# Fitting an antibody to a bacterial four-helix bundle

The target was a bacterial four-helix bundle protein, or possibly one domain of it. The site considered here lay almost entirely on its helices.

Target sequence: MTSQIRRACVSIPANIAEGCGRDGNAELSRFLQIALGSATELEYHVLLARDLDMLTAKDHDWLNSQIDEITKMLISLIQKIRQS

The binder was an antibody Fv, the paired variable domains of a heavy chain (HC) and a light chain (LC).

Starting design: VH: DVQLQESGPSLVKPSQTLSLTCSVTGDSVSSSFWSWIRKFPGNRLEYMGYVSYDGRTYYNPSLKSRISITRDTSKNQYYLDLNSVTTEDTATYYCANGNLEYWGQGTLVTVSA VL: DIVLTQSPATLSVTPGNSVSLSCRASQSVSLALHWYQQKSHESPRLLIKYAFIRESGIPSRFSGSGSGTDFTLSINSVETEDFGMYFCQQNYGGRITFGGGTKLEIK

Folding the sequences together gives this model.
Amino acid sequence: MTSQIRRACVSIPANIAEGCGRDGNAELSRFLQIALGSATELEYHVLLARDLDMLTAKDHDWLNSQIDEITKMLISLIQKIRQS
Amino acid sequence: DVQLQESGPSLVKPSQTLSLTCSVTGDSVSSSFWSWIRKFPGNRLEYMGYVSYDGRTYYNPSLKSRISITRDTSKNQYYLDLNSVTTEDTATYYCANGNLEYWGQGTLVTVSA
Amino acid sequence: DIVLTQSPATLSVTPGNSVSLSCRASQSVSLALHWYQQKSHESPRLLIKYAFIRESGIPSRFSGSGSGTDFTLSINSVETEDFGMYFCQQNYGGRITFGGGTKLEIK
């Protein structure tokens, strides 16, 4: 459980960094969409941890709110890139 | 490209176990989440559960102890077992990746005596 | 569980006209709302992800809007290939549910 959460957390910034190091909006959009998938994966792990009583309700809610904020930022960036 | 294909029997008798296989190509079963979904007559979709890249599972509470999702990483396959089926389990069963972007073709399973 | 209510259940339209399909969530799903098309004897096809993002290969006549509890799929100038079932799906907090669907049919 903890290693799965840690893996997903590392994947989000790694995919953003990979996108930023590449030329062109199409490649950046592609890596931002991969980062969205990692955020979705993290939500699954947080849900499973709560179902197994490995997280308090407070920690679960906090983690979900953080993932939601990241997801909103990724969506906004993807849309902005597509408009340009 | 990720491709998924369901296989298994199309007819299962009540009280038996429904067992399906999803064969995955273009990605590794050990590198992502993999889902089962079913569509009942009347077009109602139900998410059944997933298996994660390290083999942990989440199951829809409505299916509780009846469902098991497993995998075989050497065959690049994952499986659905649904125990103690009734005619109400008649549905088209789909496998899909974790974000539900890639779906198999679906397989109709009829539960009938 | 978050219940997704789609309306109308059936929408009859003449090709060339535009339509809007509604999906309402029983509680906020933020932007975690996705739209699928399913034609007879086919698998569901992802159209719009995260309320707004058109999937690659989806025609620009499809667009999505909304956030929180109220979402809309719009189809500008419906084509004959667009008839079929449309489902919304949410994955907020990792739990997945689907709407009951809207059937888009020729008038």

Antibody residues are marked HC or LC and numbered sequentially along each chain, not by an antibody numbering scheme. Unmarked residues belong to the target. A script chose the replacements, and each mutant was compared with the template, the best design up to that point. All structures and binding outcomes were computer predictions, not measurements.

## 1. HC R56M

With HC R56M, in CDR-H2, predicted affinity rose, and the mutant became the template. The starting antibody could not be placed reliably on the target, but now the methionine rested against M1 and L52. A flexible, nonpolar side chain probably suited that greasy patch better than a charged one, though there were no earlier contacts to compare.

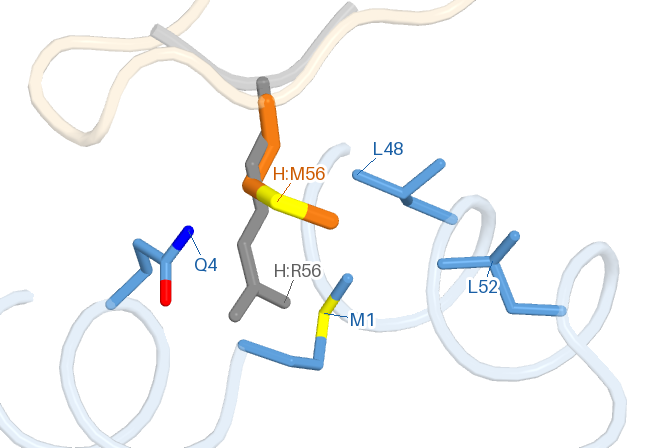
HC R56M, with the old side chain in gray, the new one in orange, and target residues M1, Q4, L48 and L52 in blue. Dashes in these pictures mark polar contacts in a single prediction; a bond that most other predictions lack is treated as absent in the text.

## 2. LC G93S

LC G93S, in CDR-L3, left predicted affinity about level, so the template stayed. The glycine had only grazed E43, L47 and N64. Serine made a hydrogen bond to N64, and elsewhere HC K64 formed a salt bridge with D51. These polar contacts may have repaid little more than the cost of shedding water.

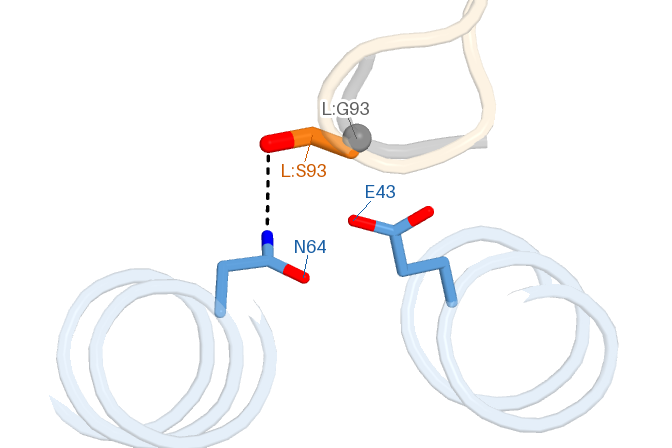
LC G93S beside target residues E43 and N64.

## 3. LC I53L + LC N91S

Predicted affinity rose with LC I53L + LC N91S, and both replacements were kept. In CDR-L2, leucine covered I75 and I78 just as isoleucine had. In CDR-L3, asparagine had brushed T40 and E43, while the smaller serine brushed only E43. LC L31 also gained contact with K72. The light chain may have settled more comfortably, but neither replacement could be credited alone.

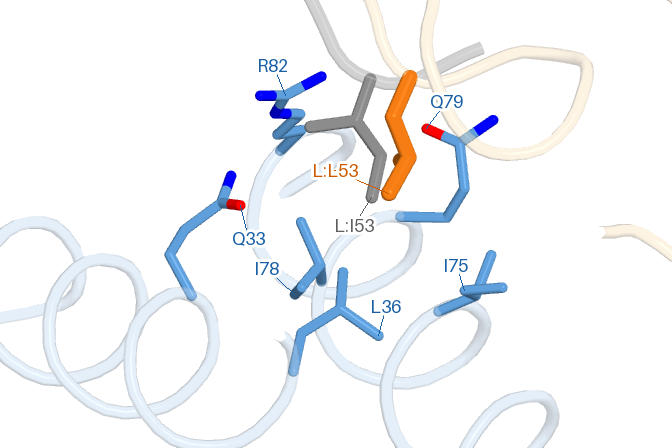
LC I53L among target residues including L36, I75, I78 and Q79.

## 4. HC M56V

HC M56V made predicted affinity fall and was discarded. In the template, methionine reached both M1 and L48. Valine held only L48, and HC Y58 lost its contact with D51. Being nonpolar was apparently not enough here: valine is short and branches close to the backbone, so it probably lacked the reach.

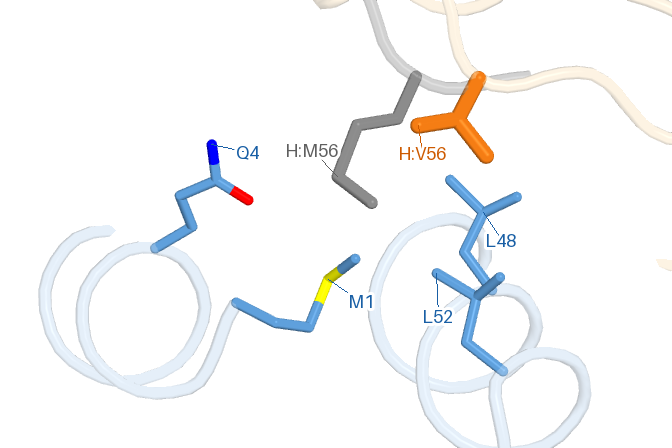
HC M56V with target residues M1, Q4, L48 and L52.

## 5. LC G94R

After LC G94R, predicted affinity fell sharply, and the template was retained. This CDR-L3 glycine had lain lightly against E43, Y44 and L47. With arginine, the antibody no longer had a dependable modelled position. The long side chain may have found no room, or the loop may have needed a backbone shape that glycine adopts easily.

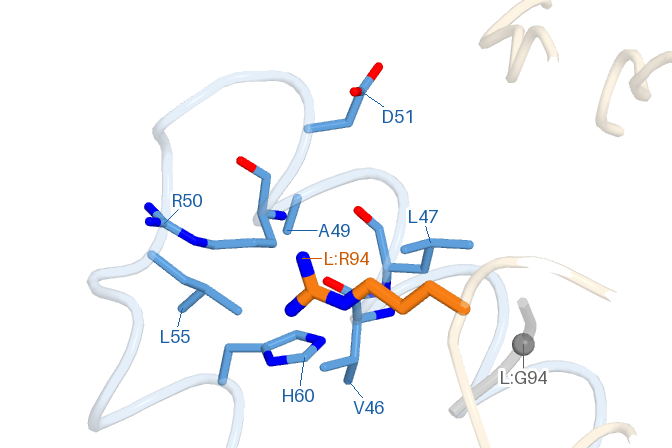
LC G94R overlaid on the template's pose, near target residues including L47, R50, D51 and H60.

## 6. LC G93Q

LC G93Q brought a rise in predicted affinity and was carried forward. The backbone here already formed a hydrogen bond to E43, and glutamine preserved it while laying its side chain against N64. The gain came even though LC F52 lost contact with I75 and LC Y92 with D68. Glutamine's length may have supplied packing that the earlier serine could not.

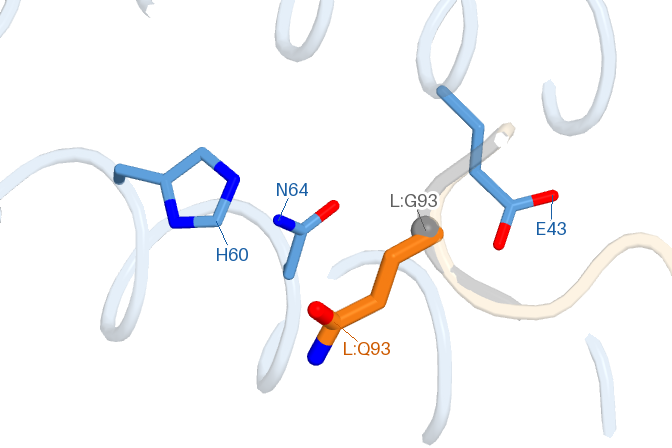
LC G93Q alongside target residues E43, H60 and N64.

## 7. LC A32R

Predicted affinity hardly moved with LC A32R, in CDR-L1, and the replacement was not kept. Alanine had made no lasting contact. Arginine lay against E43, D68 and T71, forming salt bridges with the acids and a hydrogen bond with the threonine, while HC M56 picked up L52. The cost of desolvating charges and immobilizing a long side chain may have cancelled these gains.

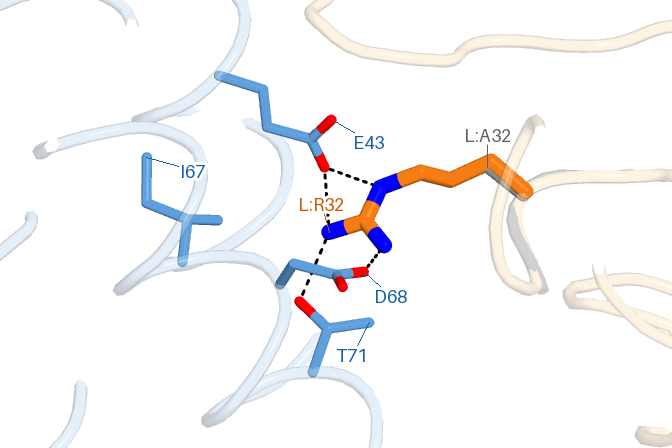
LC A32R with target residues E43, I67, D68 and T71.

## 8. LC Y50S + LC G94I

The double mutant LC Y50S + LC G94I showed a steep fall in predicted affinity and was dropped. The CDR-L2 tyrosine had nestled against L36, T71 and I75 and hydrogen-bonded to T40, while the glycine skimmed E43, Y44 and L47. The mutant yielded no trustworthy binding arrangement. Removing the ring, crowding the glycine's position, or both could have been responsible.

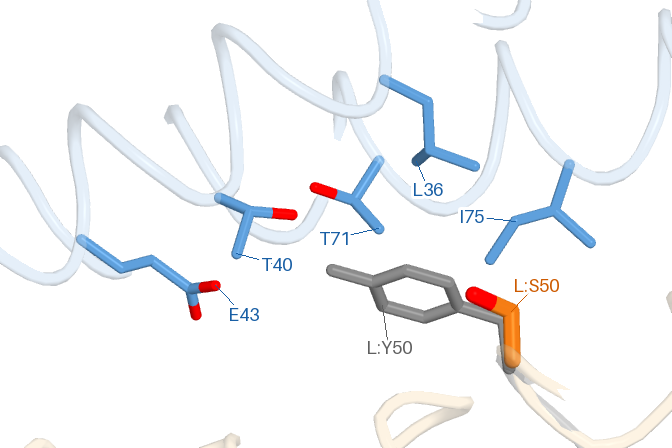
LC Y50S superimposed on the template's pose, with target residues L36, T40, E43, T71 and I75.

## 9. LC R54L

LC R54L, in CDR-L2, made little difference to predicted affinity, and the template stood. Arginine had only glancing contact with R82. Leucine formed a backbone hydrogen bond to it, and LC F52 regained I75. Removing a positive charge near another might seem helpful, but this side chain probably contributed little either way.

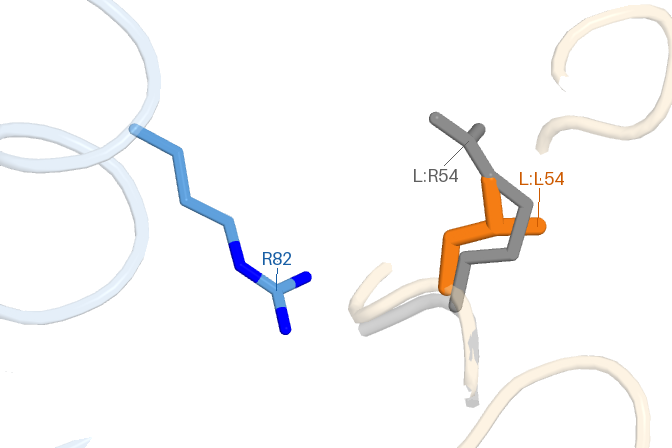
LC R54L next to target residue R82.

## 10. HC N99H

With HC N99H, in CDR-H3, predicted affinity rose, giving a new template. Asparagine had scarcely reached Y44, whereas histidine sat against G37, T40 and E41. A glycine leaves a shallow hollow on a helix, and the flat ring plausibly filled the one at G37. Elsewhere, HC M56 gained L52 and LC F52 gained I75, while HC Y53 slipped off R7.

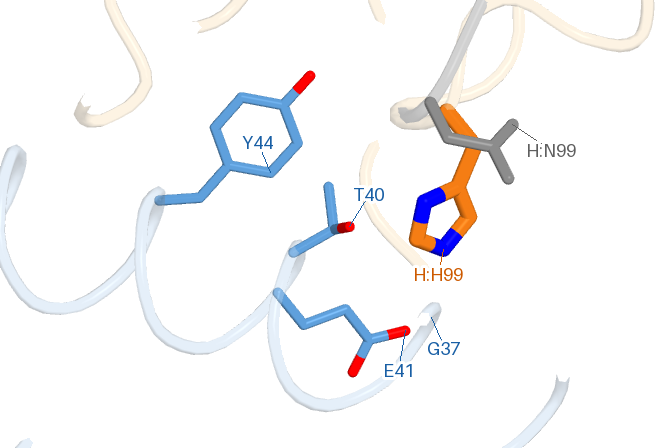
HC N99H with target residues G37, T40, E41 and Y44.

## 11. HC Y53D + HC M56L + HC T57P

Together, HC Y53D + HC M56L + HC T57P raised predicted affinity, and all three CDR-H2 replacements entered the template. Tyrosine had leaned on H45 and hydrogen-bonded to it; aspartate instead formed a salt bridge with R7. Leucine kept methionine's contact with L48 but not L52. Proline, like threonine, only grazed L48. The charge pair was a plausible source of the gain, and proline may have stiffened the loop, but the effects were not separated.

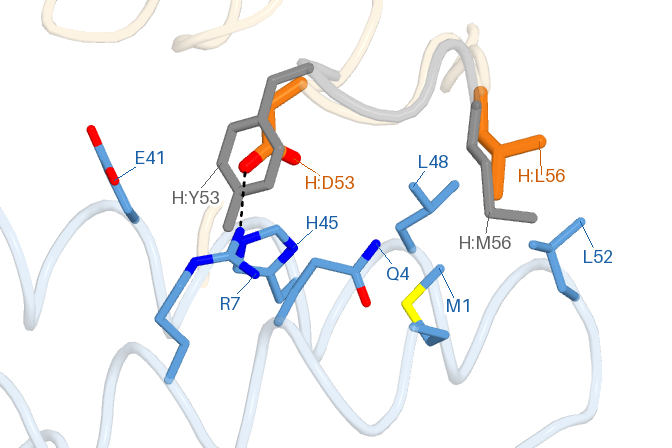
HC Y53D and HC M56L with target residues including R7, H45, L48 and L52.

## 12. LC A32R

Tried on the newer template, LC A32R again left predicted affinity essentially unchanged and was set aside. Where alanine had no stable partner, arginine once more paired with E43 and D68 and hydrogen-bonded to T71. The repeat suggested that these attractive contacts cost about as much as they returned.

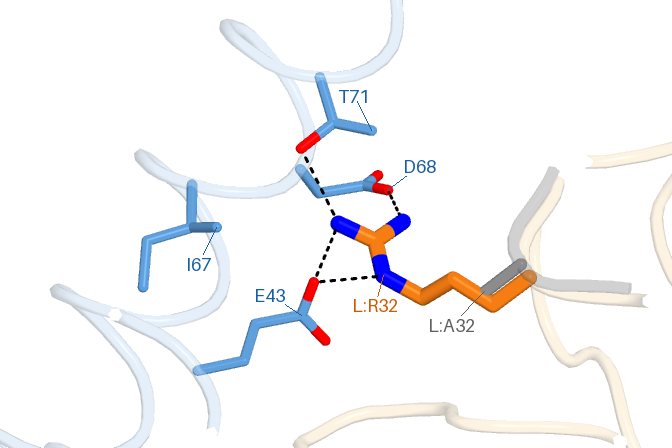
LC A32R near target residues E43, I67, D68 and T71.

## 13. HC P57T + LC L53I + LC Q93G

HC P57T + LC L53I + LC Q93G restored three starting residues, and predicted affinity fell, so the template stayed. Threonine still skimmed L48, and isoleucine still covered I75 and I78. Glycine kept the backbone bond to E43 but gave up N64. Elsewhere, LC Y92 recovered D68 and LC R54 lost a backbone hydrogen bond to R82. Losing the glutamine was a likely contributor, given its earlier benefit, though the other reversions may also have mattered.

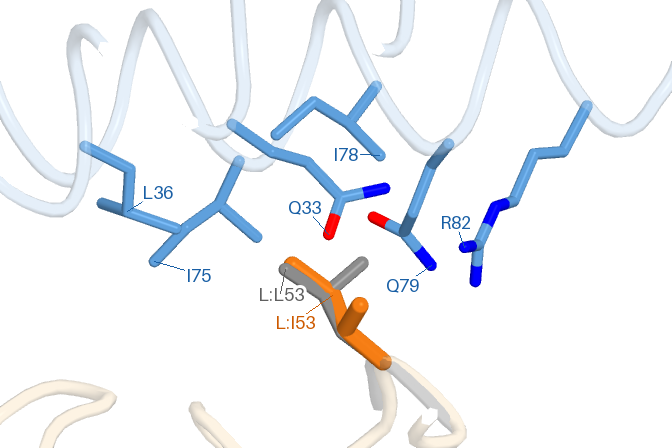
LC L53I among target residues including I75, I78, Q79 and R82.

## 14. LC R54L

Predicted affinity held steady when LC R54L was tried again, and the mutant was passed over. This time arginine and leucine both hydrogen-bonded to R82 through the backbone, which fitted the idea that the side chain mattered little.

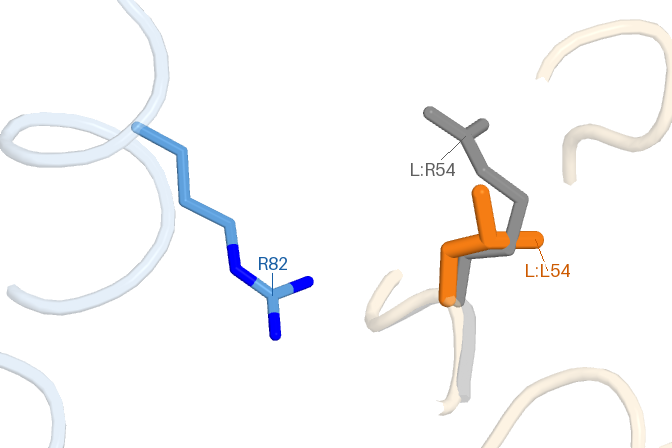
LC R54L and target residue R82.

## 15. HC Y50F + HC L56M + LC G94E

With HC Y50F + HC L56M + LC G94E, predicted affinity fell a long way, and none was kept. In CDR-H2, phenylalanine still touched Y44 but lacked the hydroxyl that had bonded to its backbone, while methionine added L52 to the L48 contact. Glutamate, replacing a glycine that made only light contact, pressed against E43 and Y44. It hydrogen-bonded to Y44 but put its negative charge beside that of E43.

The hydrogen bonds from HC H99 to E41 and LC Q93 to E43 vanished, as did the contact between LC I96 and Y44. Repulsion and crowding by glutamate were the likeliest explanation, although the missing hydroxyl could have shared the blame.

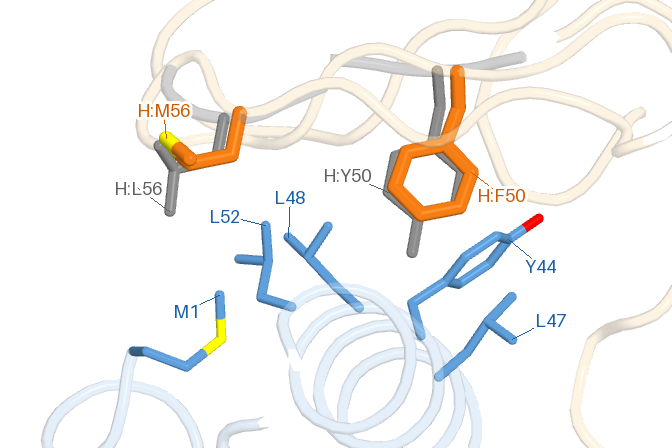
HC Y50F and HC L56M with target residues M1, Y44, L47, L48 and L52.

## The final design

Mutant 11 was the best overall, with predicted affinity far above that of the start and a confidently modelled interface. Relative to the starting design, it carried HC Y53D + HC R56L + HC T57P + HC N99H + LC I53L + LC N91S + LC G93Q.

Final design: VH: DVQLQESGPSLVKPSQTLSLTCSVTGDSVSSSFWSWIRKFPGNRLEYMGYVSDDGLPYYNPSLKSRISITRDTSKNQYYLDLNSVTTEDTATYYCANGHLEYWGQGTLVTVSA VL: DIVLTQSPATLSVTPGNSVSLSCRASQSVSLALHWYQQKSHESPRLLIKYAFLRESGIPSRFSGSGSGTDFTLSINSVETEDFGMYFCQQSYQGRITFGGGTKLEIK

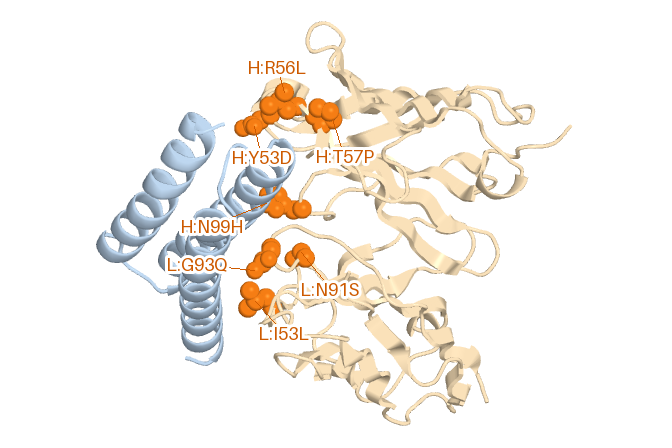
The final complex, with the target in pale blue, the antibody in pale orange, and side chains that differ from the start as orange spheres.

## What this target wants from a binder

The predictions favored a snug center around Y44, which was contacted by HC F33, HC Y50, LC I96 and the backbone of HC G98. Beside it, they preferred a histidine ring at HC 99, over G37, T40 and E41, and glutamine at LC 93, reaching N64.

On the heavy-chain side, they favored a nonpolar residue with some reach at HC 56, methionine or leucine, against L48. The best design also paired HC D53 with R7 and HC D54 with Q4, and set HC Y58 against L47 and D51. On the light-chain side, aromatic and aliphatic residues surrounded I75: LC L31, LC Y50, LC F52 and LC L53.

The predictions argued against arginine or valine at HC 56, and most strongly against replacing LC G94. Every mutant that altered this glycine fared far worse, though only arginine was tested alone. Trimming either chain's Y50 remained suspect but was never isolated. Extra salt bridges from LC 32 and a leucine at LC 54 brought no predicted benefit, so close fit appeared to be a better guide than simply adding polar contacts.